Interviewer: The target is hydrogenase maturation factor HypA from Paenibacillus: MHEAAIVESALELILAKAEEHQLTKIRRITAKVGELSGALPDAMQFVFQNASQGTIAEGSDFIIEQVEATASCGSCDITFPILYYHPVCPSCGGLDNQVLTGYELYIDTMEGD

The starting nanobody, numbered sequentially, is: EVQVVESGGGLVQPGGSLRLSCAASGFTFSSSNSIIAWYRQAPGNQHERVAIILPDGSTKYPDSVKGRFTISRDNAKNTGYLQMNSLKSEDTAVYYCARHDLSPDDVRIFLYWGQGTQVTVSS

Predicted structure:
């Protein structure tokens, strides 16, 4: 459900931008999707294939690059992958951690003619 | 980090009105590079887009809400609104805001959504 709302509305902006650049075909769209974004890449892919039918984006490659969730420890200054919803520093056990990556959700590139 | 938070839902009688807000907190891009859309979903139903406002300010509504719902935005506050009038029991759903921002260099489109706000129309 969230993926449908996000992908369908994003496609309207993508198509408006393509028209502004006078593209007649979109061949590839790349998206970055973080592990903590709440969006499921397979669901996004399914919605895109359906929503793009009948548009200049039909048949394009929709490439989703998943971004690993990582955090830094406020005390130890180390960077570590987040294995759970609440990051815990593997060095000191501290809970004062800052998420560095994993919330990404954006269209990165678009290619067409 | 940018967060999108919906607010303004609640319980209302048929014929009543509610105004939903979609606020972005954290960082914002130029409002001229943004789309705001409102979706709703009731249990057992497919999602439905009920309003969208495009960067040029144009708006679109499905027939199910046309004339009753009005989307708008306050660019200075980076907040979108959905004014819902003449509410019916069929409008009962969780309402979600989707916001998409172009980066300042016009290269990337950042995608945001909120967790939703419940609207219940019941006598």
């Amino acid at each position: 459900m969230h993926e449908a709302a996000i992908v369908e509305s994003a496609l309207e902006l993508i198509l408006a931008k393509a028209e502004e650049h006078q593209l007649t075909k979109i061949r590839r769209i790349t998206a970055k999707v973080g592990e903590l974004s709440g969006a499921l890449p397979d669901a996004m892919q399914f919605v895109f294939q359906n929503a793009s039918q009948g548009t200049i984006a039909e048949g394009s490659d929709f490439i989703i690059e998943q971004v690993e969730a990582t955090a830094s420890c406020g005390s130890c200054d180390i960077t570590f992958p987040i294995l759970y919803y609440h990051p815990v520093c593997p060095s000191c056990g501290g809970l004062d951690n800052q998420v560095l990556t994993g919330y990404e959700l954006y269209i990165d590139t678009m290619e067409g003619d | 980090e940018v967060q999108v938070v919906e607010s303004g839902g609640g319980l209302v009688q048929p014929g009543g009105s509610l105004r939903l807000s979609c606020a972005a907190s954290g960082f914002t891009f130029s409002s001229s590079n943004s789309i705001i859309a409102w979706y709703r979903q009731a249990p057992g139903n497919q999602h439905e887009r009920v309003a969208i406002i495009l960067p040029d300010g144009s708006t679109k509504y499905p027939d199910s809400v046309k004339g009753r719902f009005t989307i708008s935005r306050d660019n200075a506050k980076n907040t979108g609104y959905l004014q819902m009038n003449s509410l019916k029991s069929e409008d009962t759903a969780v309402y979600y805001c989707a916001r998409h921002d172009l980066s300042p260099d016009d290269v990337r489109i950042f995608l945001y959504w909120g967790q939703g706000t419940q609207v219940t129309v019941s006598s």

Designer: All structures and binding effects here are computed, and only experiments could confirm them.

Interviewer: What do the binder mutations H100D and R108K do?

Designer: Both lie in CDR3. H100 touches target I6, S9 and A10, hydrogen bonding to S9 and the I6 backbone. R108 contacts target Y106 and forms a salt bridge with D108. The candidate is predicted to bind far worse. No reliable pose emerges, and neither mutation can be blamed alone.

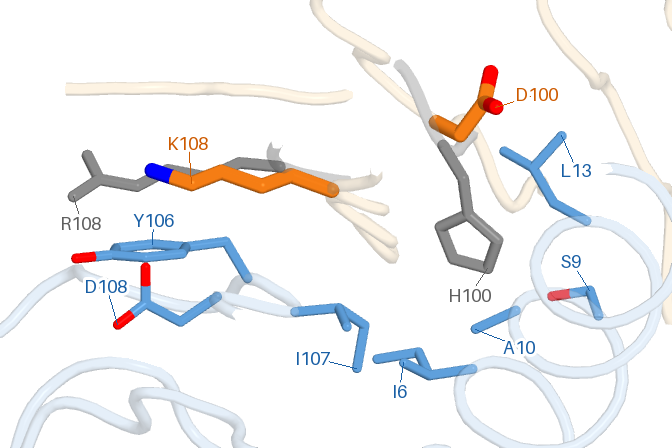
H100D and R108K overlaid on the starting pose near target S9 and D108, with old side chains gray, new ones orange and target residues blue. In every panel, a dashed line is a polar contact in that particular model; only those that persist from model to model count as bonds in the text.

Interviewer: And D106Q with L111V?

Designer: In CDR3, D106 pairs with target K17, while L111 touches target I6, L105, Y106 and I107. The pair is predicted to be very damaging. The pose is uncertain, but lost charge or reduced hydrophobic reach could matter.

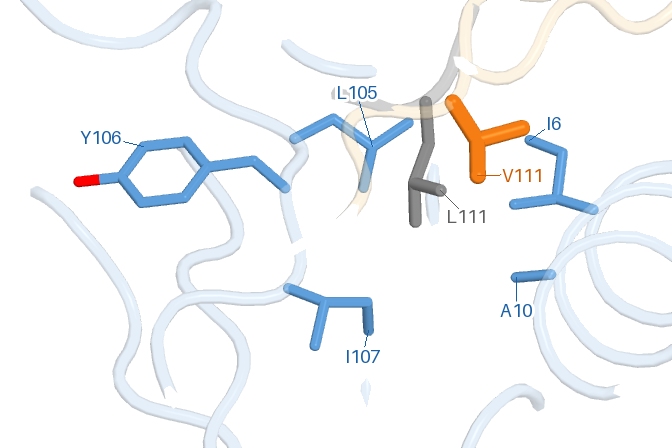
L111V overlaid on the starting pose near target I6, L105 and I107.

Interviewer: What about K60E and F110Y?

Designer: K60, in CDR2, forms a salt bridge with target E12, and F110, in CDR3, rests against target Y106. The mutations are predicted to be tolerated, with binding about unchanged, and are not kept. Y110 preserves the aromatic contact, while E60 faces the like charge of target E12, suggesting that this bridge is dispensable.

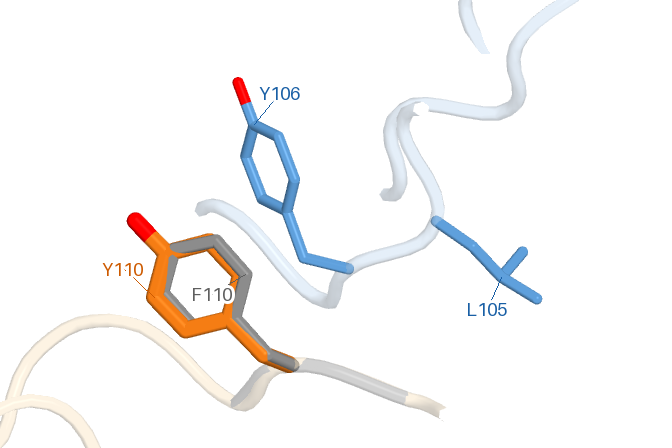
F110Y beside target L105 and Y106.

Interviewer: What does H100F do?

Designer: It removes histidine's ability to hydrogen bond with target I6 and S9. In this template, that is predicted to impair binding severely. Losing those bonds may matter here, though there is no dependable pose to confirm it.

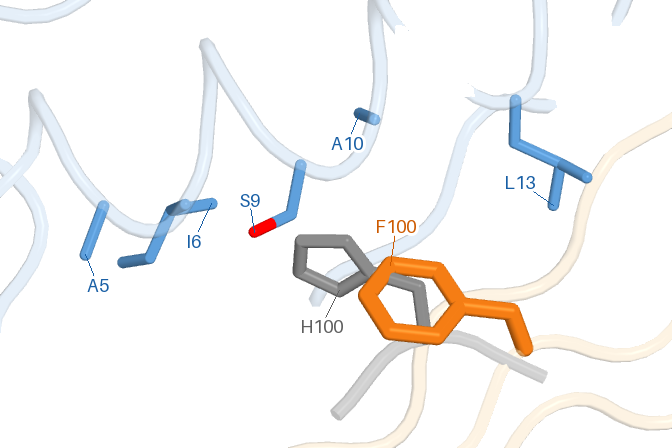
H100F near target I6, S9 and L13.

Interviewer: And H100E?

Designer: An acid replaces the ring touching target I6, S9 and A10, and is predicted to destabilize the complex greatly. Its placement is unresolved, but this uncharged patch of helix probably compensates poorly for burying a charge.

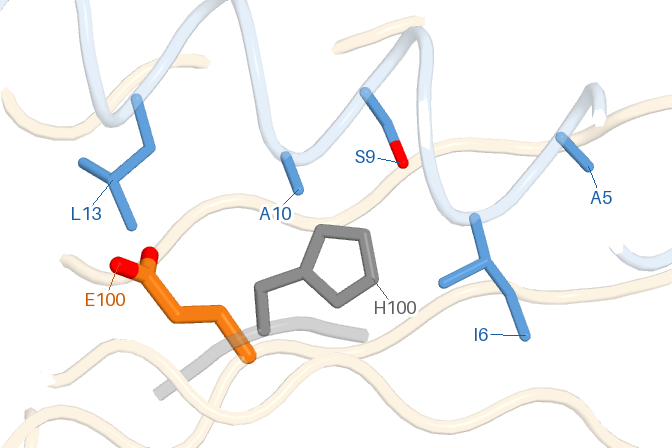
H100E overlaid on the starting pose near target I6, S9 and A10.

Interviewer: How about P55N with L111M?

Designer: P55, in CDR2, grazes target L13, and L111 sits between target I6 and the L105 to I107 strand. This candidate is predicted to bind better and becomes the template. N55 has no lasting contact. M111 keeps the strand contacts, including a backbone hydrogen bond to target L105, and trades I6 for A10. Binder H100 also gains target L13 and loses its bond to I6. Flexible methionine may fit better between helix and strand, but its contribution is not isolated.

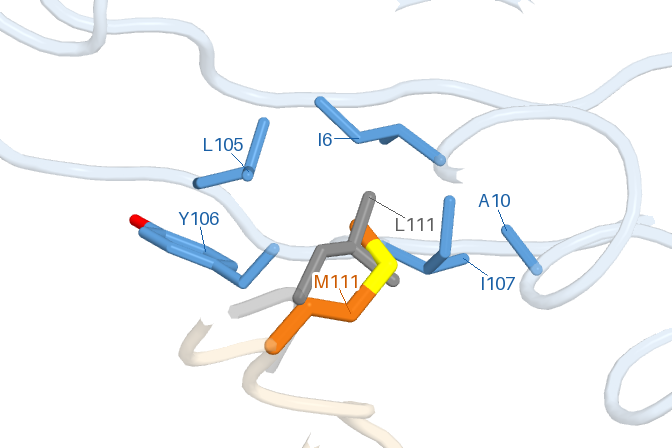
L111M among target I6, A10, L105 and I107.

Interviewer: What happens with R108Y?

Designer: Arginine lies by target Y106 and D108, and tyrosine is predicted to be very harmful. No clear pose results. The acidic target residue may favor a positive neighbor.

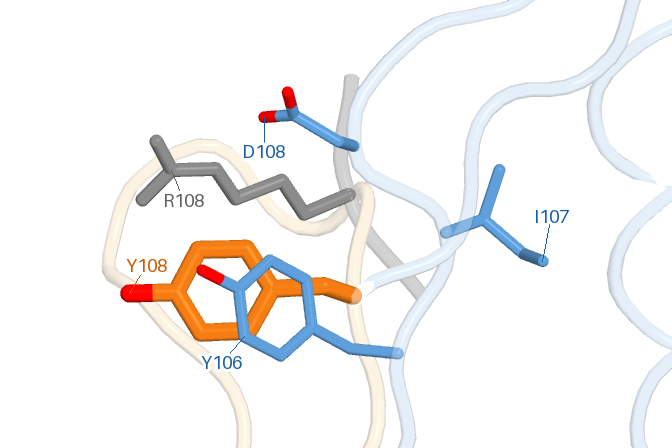
R108Y near target Y106 and D108.

Interviewer: And I35G with H100Y?

Designer: I35, in CDR1, brushes target L13, which H100 also touches. Together the mutations are predicted to impair binding sharply. Without a trustworthy pose, I cannot separate losing the isoleucine side chain from adding tyrosine's bulk and hydroxyl.

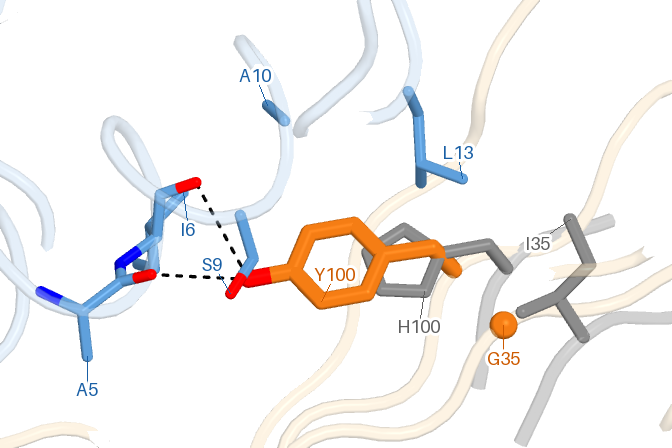
I35G and H100Y near target S9 and L13.

Interviewer: What about I35L and F110W?

Designer: I35 lightly contacts target L13, and F110 meets target Y106. The candidate is predicted to bind worse. L35 sits more firmly against L13 and W110 retains Y106, but binder H100 loses L13. The packing seems rearranged without net benefit.

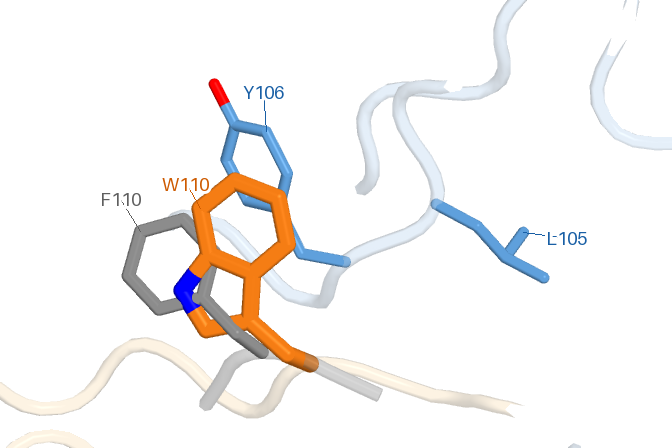
F110W beside target L105 and Y106.

Interviewer: Suppose R108Y comes with F110M?

Designer: The original residues lie along the target strand, at D108 and Y106. Replacing both is predicted to be highly damaging, leaving no settled pose. Methionine evidently does not rescue the tyrosine mutation.

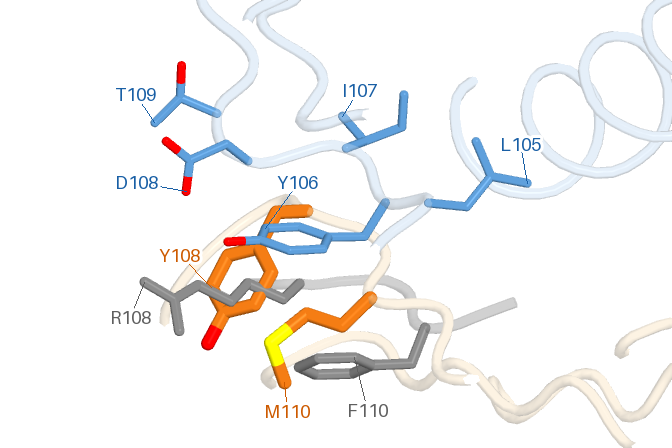
R108Y and F110M near target Y106 and D108.

Interviewer: And F110I alone?

Designer: It removes the ring lying against target Y106, and is predicted to destabilize the complex severely. The new contacts are uncertain. Since tyrosine is tolerated in an earlier pair, a flat aromatic face probably matters here.

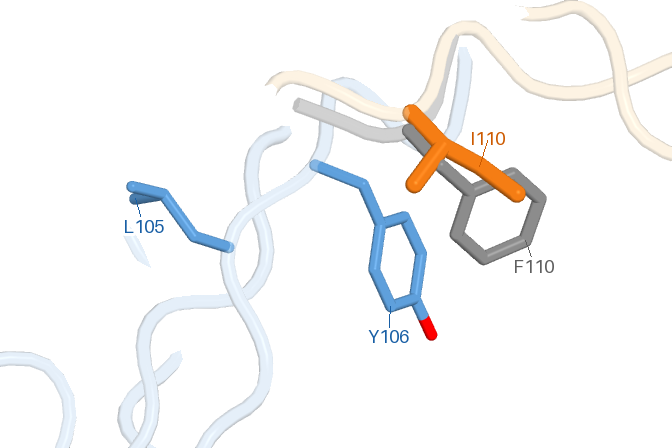
F110I beside target L105 and Y106.

Interviewer: How does H100I fare?

Designer: Histidine touches target L13 in the template. With isoleucine, the nanobody is predicted to bind much worse and has no convincing placement. Hydrophobicity alone is apparently insufficient.

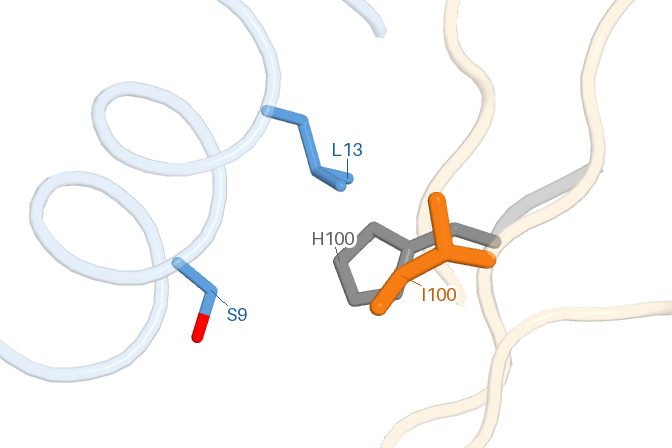
H100I near target S9 and L13.

Interviewer: What about M111T?

Designer: Methionine spans target A10 and the L105 to I107 strand. Threonine is predicted to be very harmful. The pose is unresolved, but a short, polar side chain would plausibly leave that space underfilled.

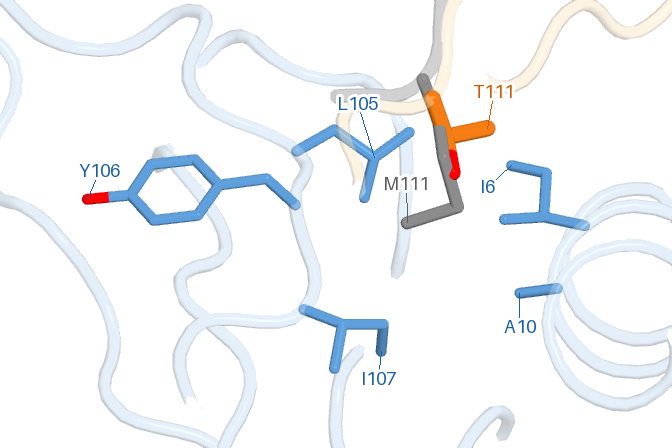
M111T among target A10, L105 and I107.

Interviewer: And I109L?

Designer: I109, in CDR3, touches target L13 and I107, with a hydrogen bond between its backbone and that of I107. Leucine is predicted to impair binding greatly. No reliable contacts explain this, though isoleucine's branching near the backbone may favor strand pairing.

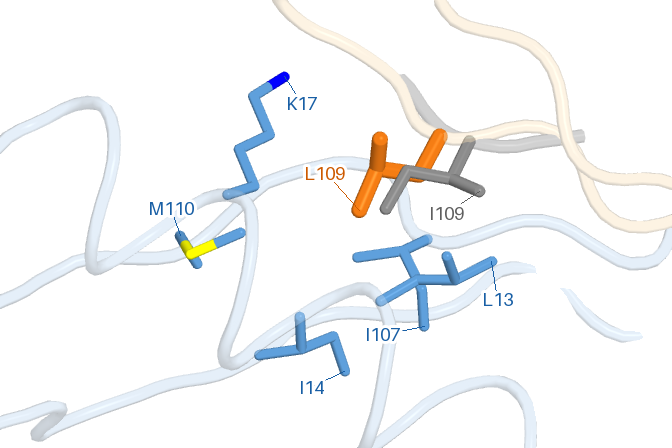
I109L among target L13, I14 and I107.

Interviewer: What does H100F do in the current template?

Designer: Here histidine touches target L13 and already lacks the bond to I6. Phenylalanine is predicted to improve binding greatly, and joins N55 and M111 in the template. F100 lies against target S9 and L13. Binder S103 gains a backbone hydrogen bond to target K17, and binder V107 reaches target H21 and T109, although binder D106 loses its salt bridge. The opposite outcomes for H100F suggest that P55N, L111M or both create a setting that suits a nonpolar ring.

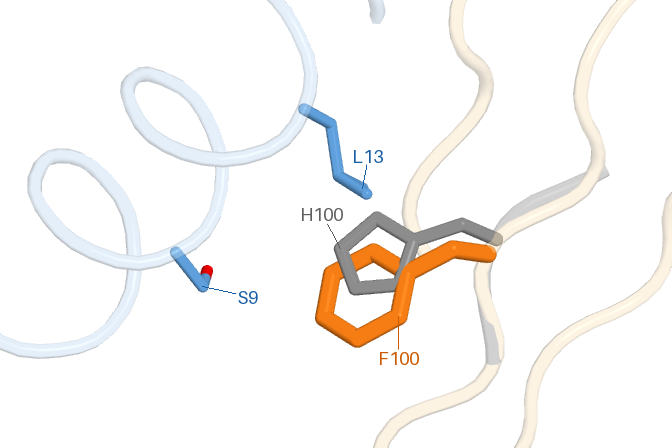
H100F near target S9 and L13.

Interviewer: What about F100T with I109W?

Designer: F100 covers target S9 and L13, while I109 now nestles among target L13, I14, K17 and I107. The pair is predicted to be severely damaging, with no credible pose. Threonine may cover too little, or tryptophan may crowd its site.

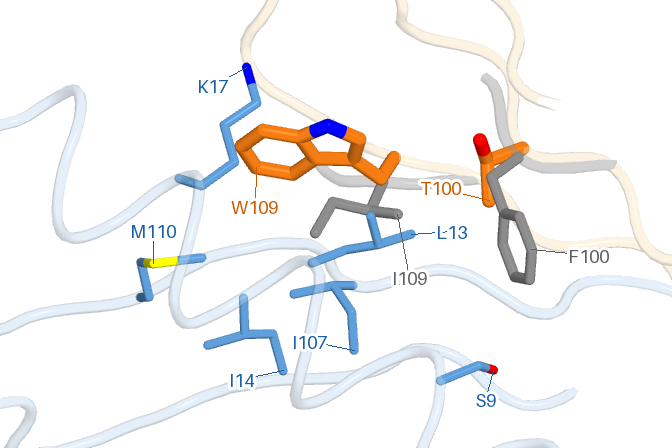
F100T and I109W overlaid on the template's pose near target S9, L13 and I107.

Interviewer: And V107L with M111W?

Designer: Binder V107, in CDR3, touches target H21, T109 and M110, and M111 meets target A10 and the strand. This candidate is predicted to bind far worse. Leucine trades target T109 for K17, while tryptophan keeps methionine's partners. Crowding is possible, but the contacts do not explain so large a loss.

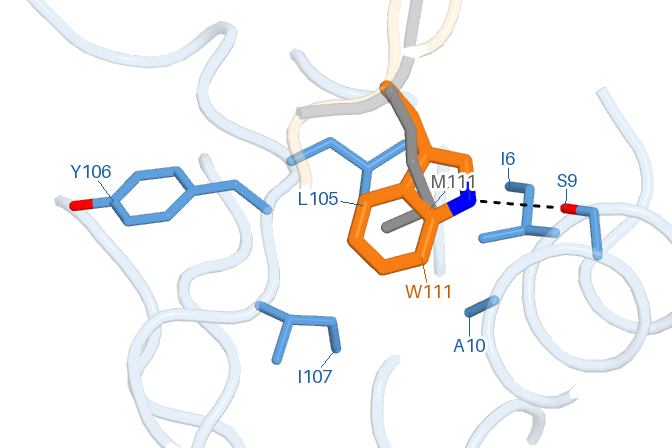
M111W among target A10, L105 and I107.

Interviewer: How about M111V alone?

Designer: It shortens the side chain touching target A10, L105, Y106 and I107, and is predicted to destabilize the complex greatly. Valine keeps the backbone bond but lies against only target I6 and L105, and binder V107 loses target H21 and T109. Reach at position 111 may help seat the whole loop.

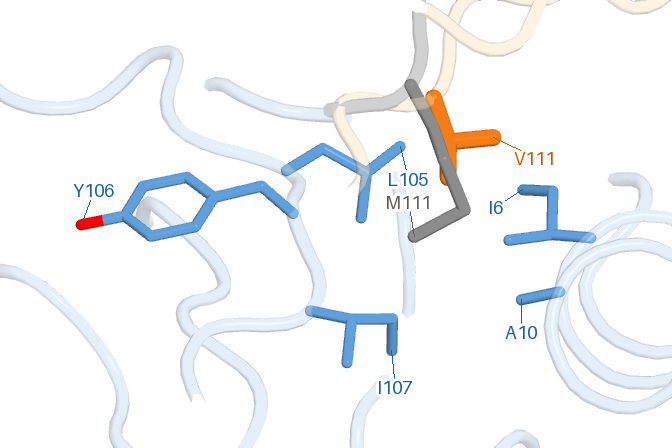
M111V near target I6, A10 and L105.

Interviewer: And V107K with M111F?

Designer: Valine contacts target H21, T109 and M110, and methionine links target A10 to the strand. These mutations are predicted to be very harmful. Lysine only skims target I107 and D108. F111 retains methionine's partners, but binder I109 loses target I14 and K17. Either the charge or the rigid ring could displace the loop.

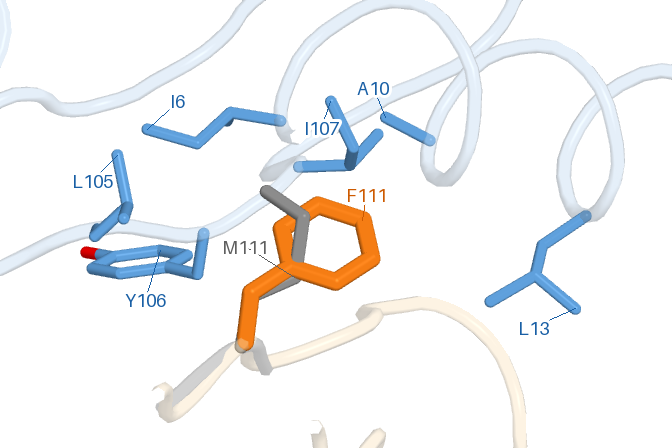
M111F among target A10, L105 and I107.

Interviewer: Which design comes out best overall?

Designer: The one carrying P55N, H100F and L111M, which is predicted to bind far better than the start, with a confidently modelled interface: EVQVVESGGGLVQPGGSLRLSCAASGFTFSSSNSIIAWYRQAPGNQHERVAIILNDGSTKYPDSVKGRFTISRDNAKNTGYLQMNSLKSEDTAVYYCARFDLSPDDVRIFMYWGQGTQVTVSS

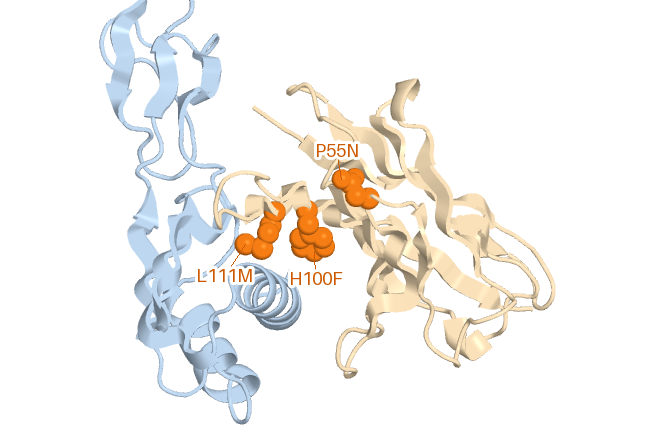
The final complex, with the target pale blue, the binder pale orange and the mutated side chains as orange spheres.

Interviewer: What does this target want from a binder?

Designer: The predictions favor a CDR3 that pairs its backbone with target L105 and I107 while placing nonpolar side chains against the neighboring helix. On the binder, that means isoleucine at 109, phenylalanine or tyrosine at 110, flexible methionine at 111 and, once N55 and M111 are present, phenylalanine at 100. They also favor keeping binder V107 and R108. Framework H47, R49 and W113 contact the target helix, though their importance is untested.

They disfavor acidic or short side chains at 100, shortening 111, removing the ring at 110, tyrosine at 108 and even leucine at 109. Aromatics at 111 also look unfavorable, though they appear only alongside other mutations. A mutation predicted to be harmful can still deserve another look once its neighbors change.